The target is the cellobiose-specific IIA component of a Pectobacteriaceae phosphotransferase system, or possibly one domain of it: MDVETRMIELIVKSGETRSCAMEALRAARRGEWDHVDELLKMAAVALNRAQLIQTGFIGYQSKEKTNLELIVVHAQDHLMNAMLCRELAEEIIELRKDVSGVNMHMR

The starting binder is a nanobody of 116 residues: QVQLQESGGGLVQAGGSLRLSCAASGNISNSDTVGWYRQAPGKEREFVAGIYLSLTSYADSVKGRFTISRDNAKNTVYLQMNSLKPEDTAVYYCAATLRSDYDTYWGQGTQVTVSS

Computed backbone of the complex, before any changes:
């Protein structure tokens, strides 16, 4: 699989991660806790696939000022955004569970 | 926020051609990443082709047969599929990852069936 394909896939999987995390936040606002769990699992799967793509691309260096360099930077930007969004979404969802009483058995 | 609608699928004989369209409800520009994916029954969804700026990329199984292109004036991305084979039979999905919100949006899919 060439670098262009890997970077496009990285961008798309990162976007899927973020989309699922954001929808999980919306589902949590509606109290749809089974749907939240499904969406968070989907986000985790998409992120894992994105991270495997990134791991397989471990030190790409290019002296060329091309669209290839732009897509590598663009893909890393998307991945970093998706990772942060997922981490924050998980923390916000746990807070909402605590407030709504879903986690009462732990307290 | 964008809605994507695929069209142009159908039944075609092996060796034939189809042109798929992915029309977006909002602006899609060169800085957005658009891809075509496909899913055959019982299989995982797989990458077919993608476009970002002027860069295009293709799965090995479709290189030389399929061409992705975009028309920004129409907010539409195309997949020209030539020399179709029965193994190309699948539901084809368009996906767009927008620079503006970092989200990936999917269309509902269009069926492509290639008979021998």
């Amino acid at each position: 699989m060439d670098v262009e394909t890997r970077m496009i896939e990285l961008i798309v999987k990162s976007g899927e991660t973020r989309s699922c995390a954001m929808e999980a936040l919306r589902a949590a606002r509606r109290g749809e806790w089974d749907h939240v769990d499904e969406l968070l699992k989907m986000a985790a799967v998409a992120l894992n696939r994105a991270q495997l793509i990134q791991t397989g691309f471990i030190g790409y260096q290019s002296k060329e000022k091309t669209n290839l360099e732009l897509i590598v930077v663009h893909a890393q930007d998307h991945l970093m955004n998706a990772m942060l969004c997922r981490e924050l979404a998980e923390e916000i969802i746990e807070l909402r569970k605590d407030v709504s009483g879903v986690n009462m058995h732990m307290r | 926020q964008v809605q994507l609608q695929e069209s142009g699928g159908g039944l075609v004989q092996a060796g034939g051609s189809l042109r798929l369209s992915c029309a977006a409800s909002g602006n899609i520009s060169n800085s957005d990443t658009v891809g075509w994916y496909r899913q055959a029954p019982g299989k995982e969804r797989e990458f077919v082709a993608g476009i970002y700026l002027s860069l295009t990329s293709y799965a090995d199984s479709v290189k030389g047969r399929f061409t992705i292109s975009r028309d920004n004036a129409k907010n539409t991305v195309y997949l020209q599929m030539n020399s179709l084979k029965p193994e190309d039979t699948a539901v084809y999905y368009c996906a767009a990852t927008l620079r503006s919100d970092y989200d990936t949006y999917w269309g509902q899919g269009t069926q492509v069936t290639v008979s021998s």

The site is almost entirely helical. It runs along the target from Asp2 to Arg26, where Ile8, Ile11 and Val12 lie among many charged and polar residues, and takes in a second stretch around Ile71, His74 and His78. Numbering is sequential along each chain and follows no antibody scheme. Every structure and binding effect described here is a prediction, and none has been measured.

Each design is made from the best one so far, called the template, and compared with it. Replaced residues belong to the binder, and the partners they touch belong to the target.

The first design, R99S/Y102R, alters CDR3. Arg99 rests against target His74, while Tyr102 lies against Arg18, Asp77, His78 and Asn81 and hydrogen-bonds to Asp77. The modelled interaction gets weaker, so the starting sequence remains the template. No reliable binding geometry emerges. Giving up both sets of contacts at once may be too costly.

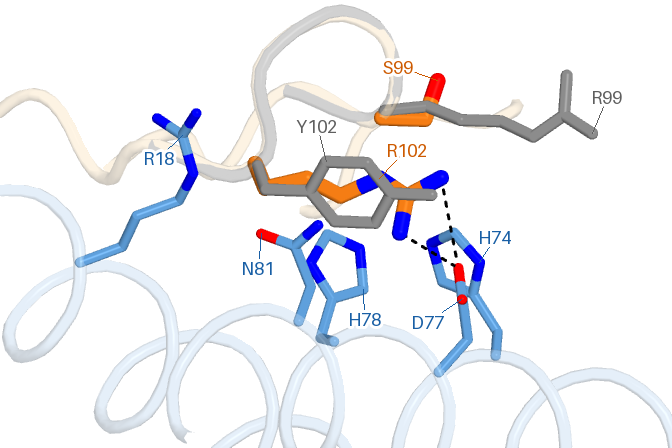
R99S/Y102R near target Arg18, His74, Asp77 and His78, with old side chains gray, new ones orange and target residues blue. Only one of the repeated predictions is pictured each time, with dashes for its possible hydrogen bonds; the text counts only contacts that most of the models share.

G50L/S57L places leucines in CDR2, where Gly50 grazes target Ile8, and Ser57 touches Glu4 and hydrogen-bonds to Thr5. The result is a much weaker modelled interaction, with no dependable pose. Leucine cannot supply serine's hydroxyl, and either new side chain could crowd the target helix.

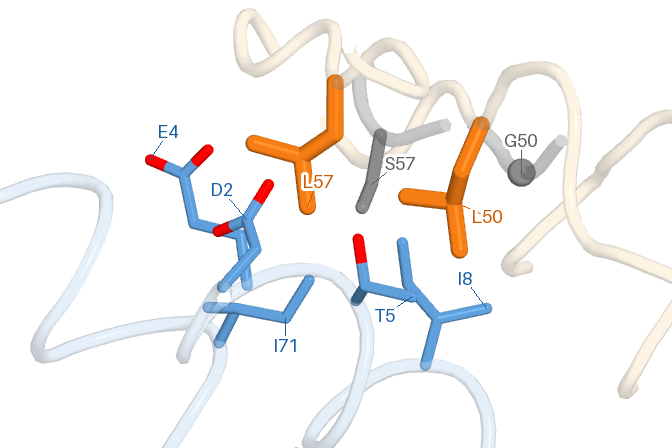
G50L/S57L beside target Glu4, Thr5 and Ile8.

Next comes T33F/T104K. Thr33 in CDR1 sits on target Ile8 and Ile11. Thr104 in CDR3 lies over Gly15 and Glu16, hydrogen-bonding to the backbone there and at Val12, and to Ser19. The modelled interaction weakens sharply, and the binder cannot be placed with confidence. A target glycine allows a very close approach, which probably suits threonine better than lysine, though phenylalanine may also be too large for its place.

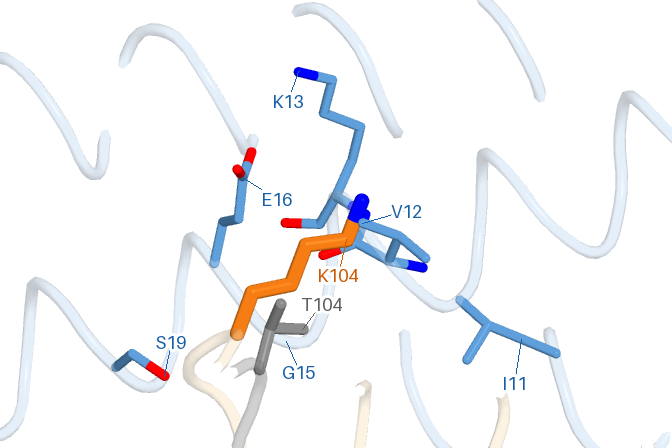
T104K, laid onto the template's pose, near target Val12, Gly15, Glu16 and Ser19.

G50R/Y52F changes the glycine beside target Ile8 and takes the hydroxyl from Tyr52, a CDR2 residue that leans on Ile71 and His74. Here too the modelled interaction is far weaker and the pose uncertain. A long, charged arginine next to a hydrocarbon surface seems the likelier cause, since phenylalanine preserves the ring.

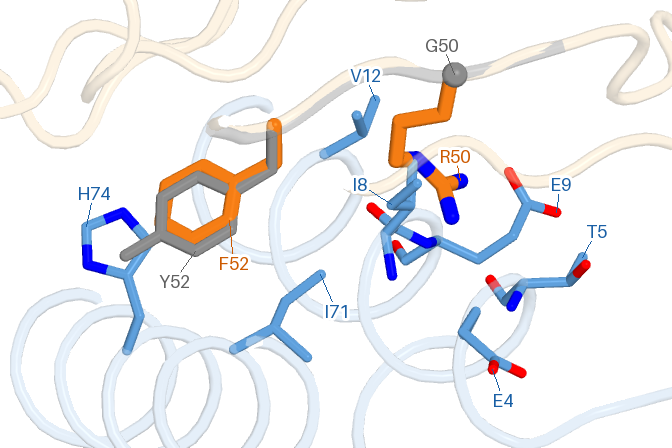
G50R/Y52F, laid onto the template's pose, near target Ile8, Val12, Ile71 and His74.

In G50M/D103Y, the same glycine changes along with CDR3's Asp103, which forms a salt bridge with target Arg18 and touches Ser19. This pair weakens the modelled interaction and yields no trustworthy complex. Methionine is flexible but still needs room, and tyrosine cannot form the salt bridge, so either could be responsible.

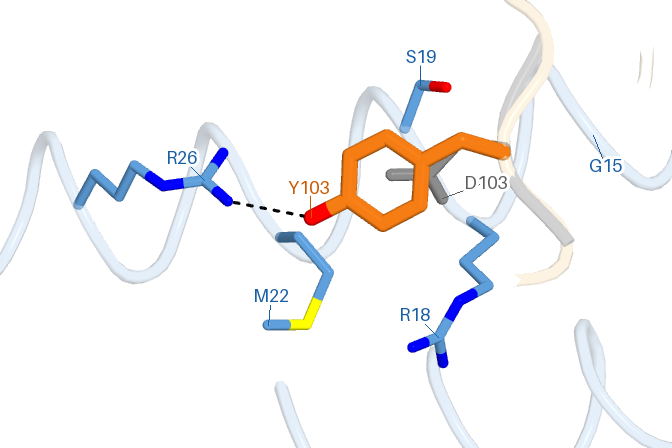
D103Y near target Arg18, Ser19 and Met22.

Y52I/L55W reshapes two CDR2 side chains: Tyr52, on target Ile71 and His74, and Leu55, on Glu4, Asn67, Leu68 and Ile71. The modelled interaction gets stronger, and this design becomes the template. Ile52 keeps the tyrosine's partners and adds Ile8, while Trp55 covers the same residues as leucine did. Hydrogen bonds from binder Ser54 to Asn67 and from binder Ser57 to the Thr5 backbone disappear. A branched aliphatic group fitting between the target's isoleucines may outweigh those losses.

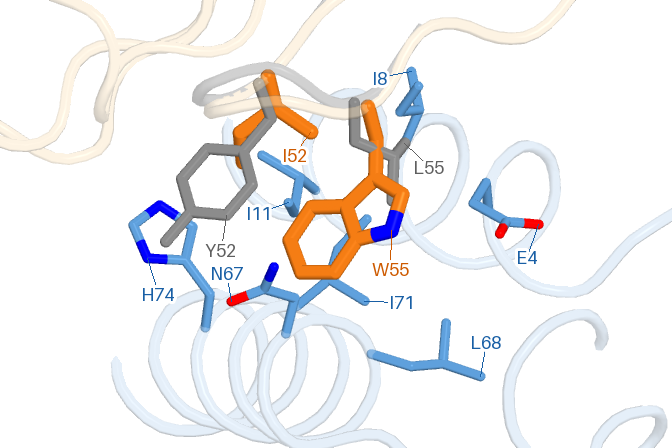
Y52I/L55W among target Glu4, Ile8, Leu68, Ile71 and His74.

G50N/Y58Q introduces amides at two CDR2 positions that only brush the target, Gly50 at Ile8 and Tyr58 at Thr5. A far weaker modelled interaction follows, without a credible pose. Such marginal contacts explain little, but even asparagine may need more space than position 50 offers.

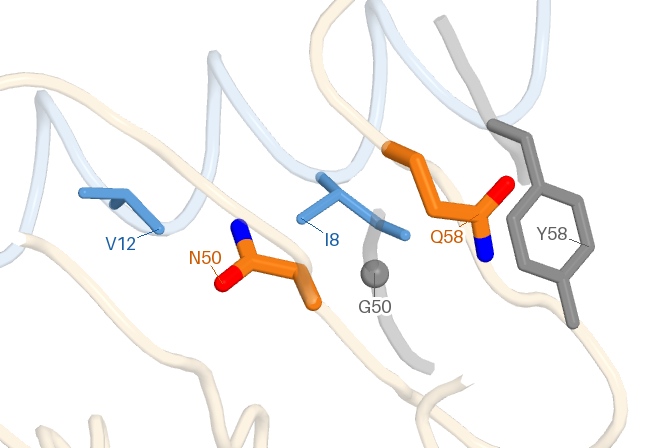
G50N/Y58Q with target Ile8 and Val12.

W55L/D103R restores leucine where Trp55 covers target Glu4, Asn67, Leu68 and Ile71, and reverses the charge of Asp103, the partner of Arg18. The modelled interaction strengthens, and both replacements enter the template. Arg103 stretches along Arg18, Ser19 and Met22, hydrogen-bonds to Ser19 and forms a salt bridge with Glu23, despite the like charge of Arg26 nearby. Its reach plausibly trades one ion pair for another with added packing. Leu55 touches just Glu4 and Ile71. Elsewhere, binder Ser57 regains the Thr5 backbone and binder Lys63 pairs with Asp2, while the Ile52 contact with Ile8 and the Tyr102 bond to Asp77 lapse.

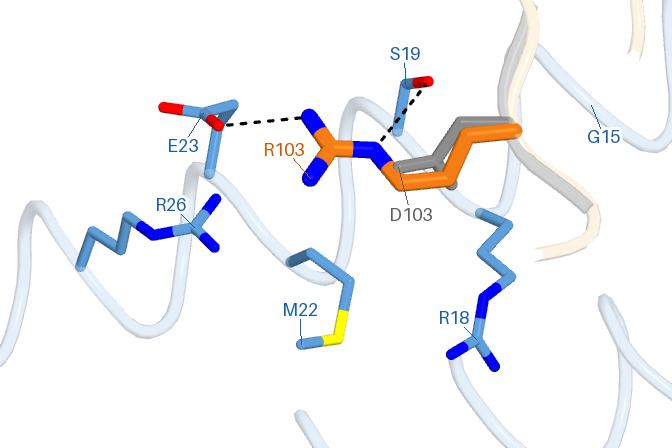
D103R near target Arg18, Ser19, Met22, Glu23 and Arg26.

S31A/G50L combines a change at CDR1's Ser31, whose backbone hydrogen-bonds to target His74, with leucine at the glycine facing Ile8. The modelled interaction becomes much weaker, and no convincing pose is found. Alanine can make the same backbone bond, so crowding by Leu50 is the more natural suspect.

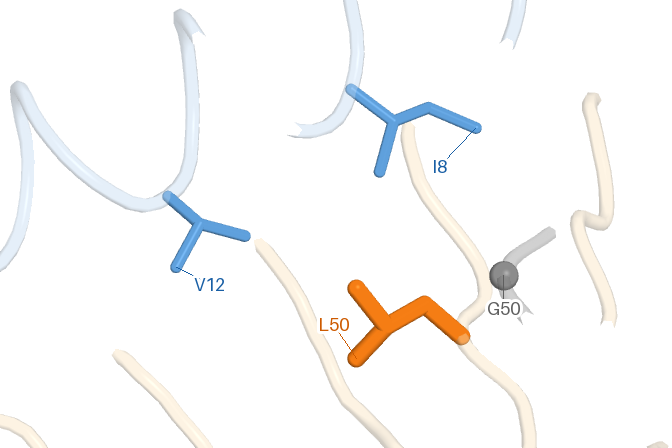
G50L beside target Ile8 and Val12.

In I51L/D101N, CDR2's Ile51 is only just in contact with target Ile8, and CDR3's Asp101 hydrogen-bonds through its backbone to Arg18. The modelled interaction is essentially unchanged, and the template stays. Both new residues behave like the old, as might be expected when neither side chain does much at the interface. New framework contacts, from binder Tyr37 and Trp106 to Val12 and from binder Arg45 to Glu16, bring no net benefit.

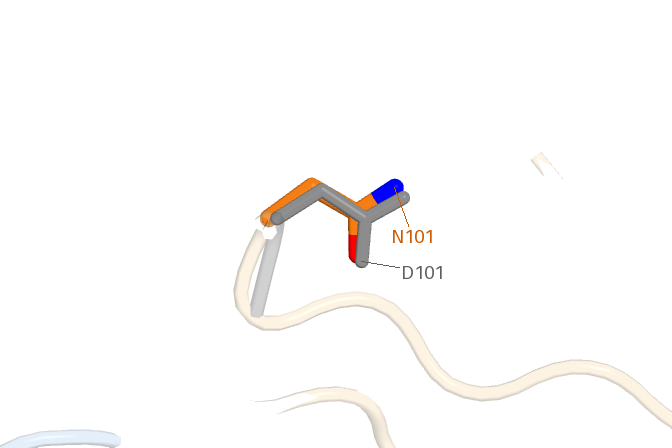
D101N, with no target residue close enough to be drawn.

L55W/D101W puts tryptophan in place of Leu55, which touches target Glu4 and Ile71, and of Asp101, with its backbone bond to Arg18. The modelled interaction comes out weaker. Trp55 adds Leu68 and the backbone bond survives, but binder Lys63 loses its salt bridge with Asp2 and binder Arg99 leaves His78. The larger rings may shift the binder enough to disturb distant contacts.

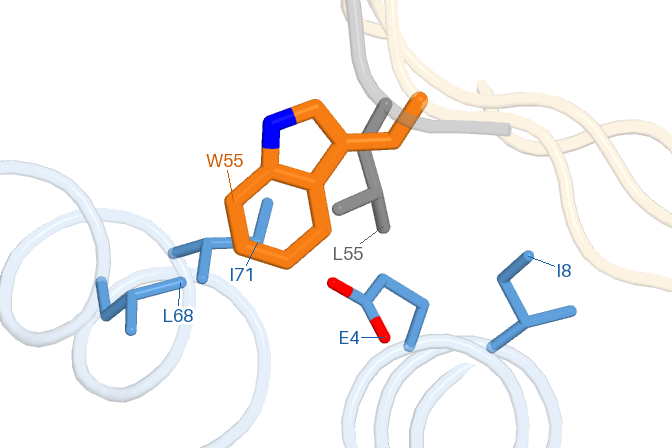
L55W near target Glu4, Ile8, Leu68 and Ile71.

T33K/D101Y again changes the residue whose backbone meets target Arg18, now together with Thr33, which lies on Ile8 and Ile11. This greatly weakens the modelled interaction and leaves the pose unresolved. Lysine would bring bulk and charge onto a nonpolar patch. Since the design with Phe33 also fared badly, limited space is a reasonable inference.

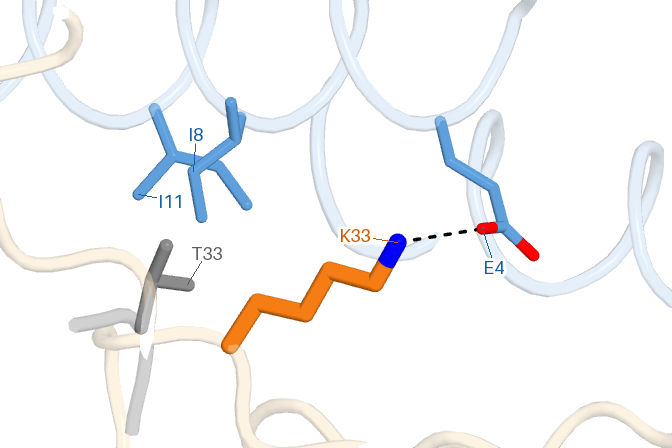
T33K beside target Glu4, Ile8 and Ile11.

With L55F/D101G, a ring replaces the leucine on target Glu4 and Ile71, and the residue bonded to Arg18 loses its side chain. The outcome is a weaker modelled interaction. Phe55 keeps Ile71 and exchanges Glu4 for Asn67 and Leu68, and Gly101 retains the backbone bond. Binder Tyr37 gains Val12, but binder Arg99 again stops packing against His78. Glycine may loosen CDR3, although the contacts do not settle the cause.

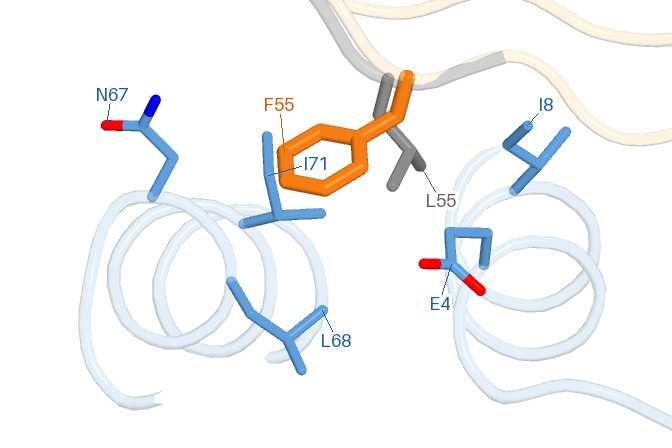
L55F near target Glu4, Asn67, Leu68 and Ile71.

S57M/T97M lengthens two small side chains. Ser57 hydrogen-bonds to target Asp2 and Thr5 and touches Glu4, while Thr97 in CDR3 rests on Ile11. The modelled interaction is much weaker, with no reliable arrangement of the chains. As with Leu57, the hydroxyl is gone and bulk is added near the start of the helix, though Met97 may contribute.

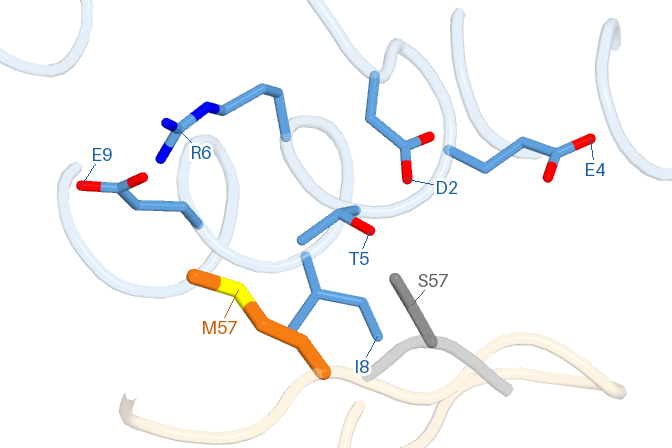
S57M near target Asp2, Glu4, Thr5 and Ile8.

N30S/S57T changes Asn30, a CDR1 residue with no persistent partner, and adds a methyl group to the serine bonded to target Asp2 and Thr5. The modelled interaction grows stronger, making this the new template. Ser30 also has no lasting contact. Thr57 still bonds to Asp2 and Thr5, though no longer to the latter's backbone, and packs against Glu4, Thr5 and Ile8. Binder Ile52 returns to Ile8 as well. Threonine probably helps by filling a little space while keeping the hydroxyl.

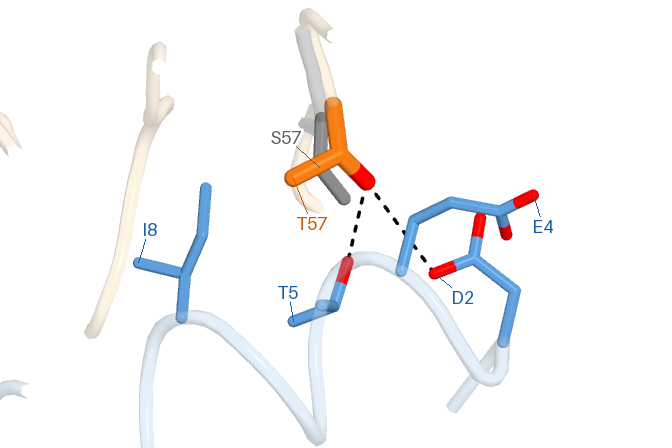
S57T beside target Asp2, Glu4, Thr5 and Ile8.

T57S/R99S removes that methyl group from beside target Ile8 and shortens Arg99, which in this template packs against and hydrogen-bonds to His74 and His78 and pairs with Asp77. The modelled interaction weakens. Ser57 recovers the Thr5 backbone bond but loses Ile8, Ser99 scarcely reaches the histidines, and binder Ile52 parts from Ile8 and His74. Lost packing and the lost salt bridge could both matter.

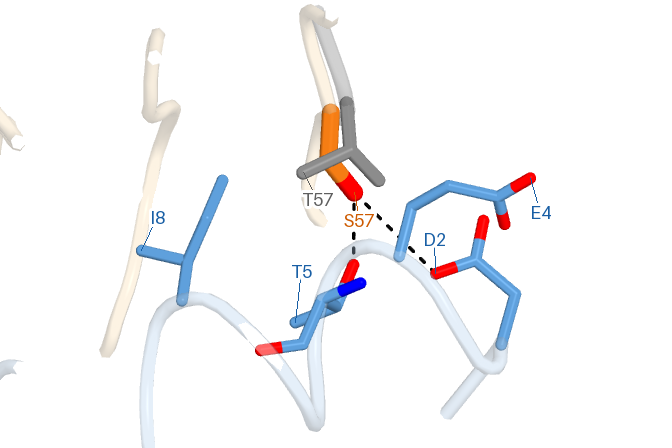
T57S beside target Asp2, Glu4, Thr5 and Ile8.

S31I/Y102K replaces Ser31, whose backbone bonds to target His74, and Tyr102, which here bonds to Asp77 and lies against it, His78 and Asn81. The modelled interaction gets stronger, and both replacements are kept. Ile31 has no stable partner, and Lys102 touches only His78. However, binder Asp32 now hydrogen-bonds to His74 and His78, and binder Ile52 reaches Met7. Packing is lost between binder Phe47 and Glu9, Ile52 and His74, and Leu55 and Glu4. The benefit may be indirect, arising as CDR1 settles against the histidines.

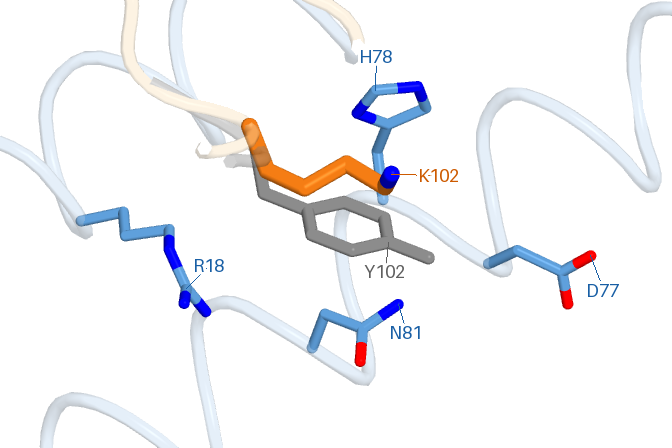
Y102K near target Arg18, Asp77, His78 and Asn81.

This last design is the best overall, with a confidently predicted interface and a far stronger modelled interaction than the start. It carries N30S/S31I/Y52I/S57T/Y102K/D103R: QVQLQESGGGLVQAGGSLRLSCAASGNISSIDTVGWYRQAPGKEREFVAGIILSLTTYADSVKGRFTISRDNAKNTVYLQMNSLKPEDTAVYYCAATLRSDKRTYWGQGTQVTVSS

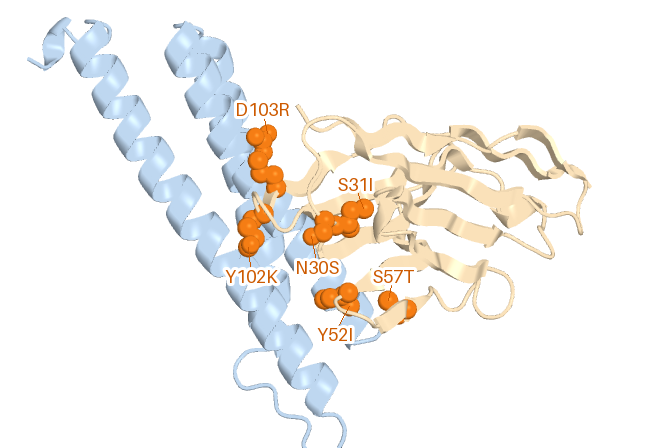
The whole final complex, with the target pale blue, the binder pale orange and side chains that differ from the start as orange spheres.

For this target, the predictions favor compact side chains over the nonpolar patch of Met7, Ile8, Ile11 and Ile71. The binder covers it with Ile52, Thr33 and Thr97, supported by Phe47, Leu53 and Leu55. Aromatic rings at binder position 55 show no consistent advantage. Position 57 suits a small hydroxyl residue, preferably threonine, facing target Asp2 and Thr5.

Farther along the helix, the models favor binder Thr104 close against target Gly15 and a long, basic Arg103 reaching Glu23. Framework residues Tyr37 and Trp106 hydrogen-bond to target Glu9 and Glu16, and binder Asp32 engages target His74 and His78. Binder position 101 acts through its backbone, and position 102 need not be aromatic.

The predictions disfavor any side chain tried at binder Gly50, large residues at 33, 57, 97 and 104, and serine in place of Arg99, although that arginine is not among the final design's steady contacts. Because replacements always came in pairs, each preference is an inference, best supported at position 50, where the modelled interaction weakens in every design that replaces the glycine.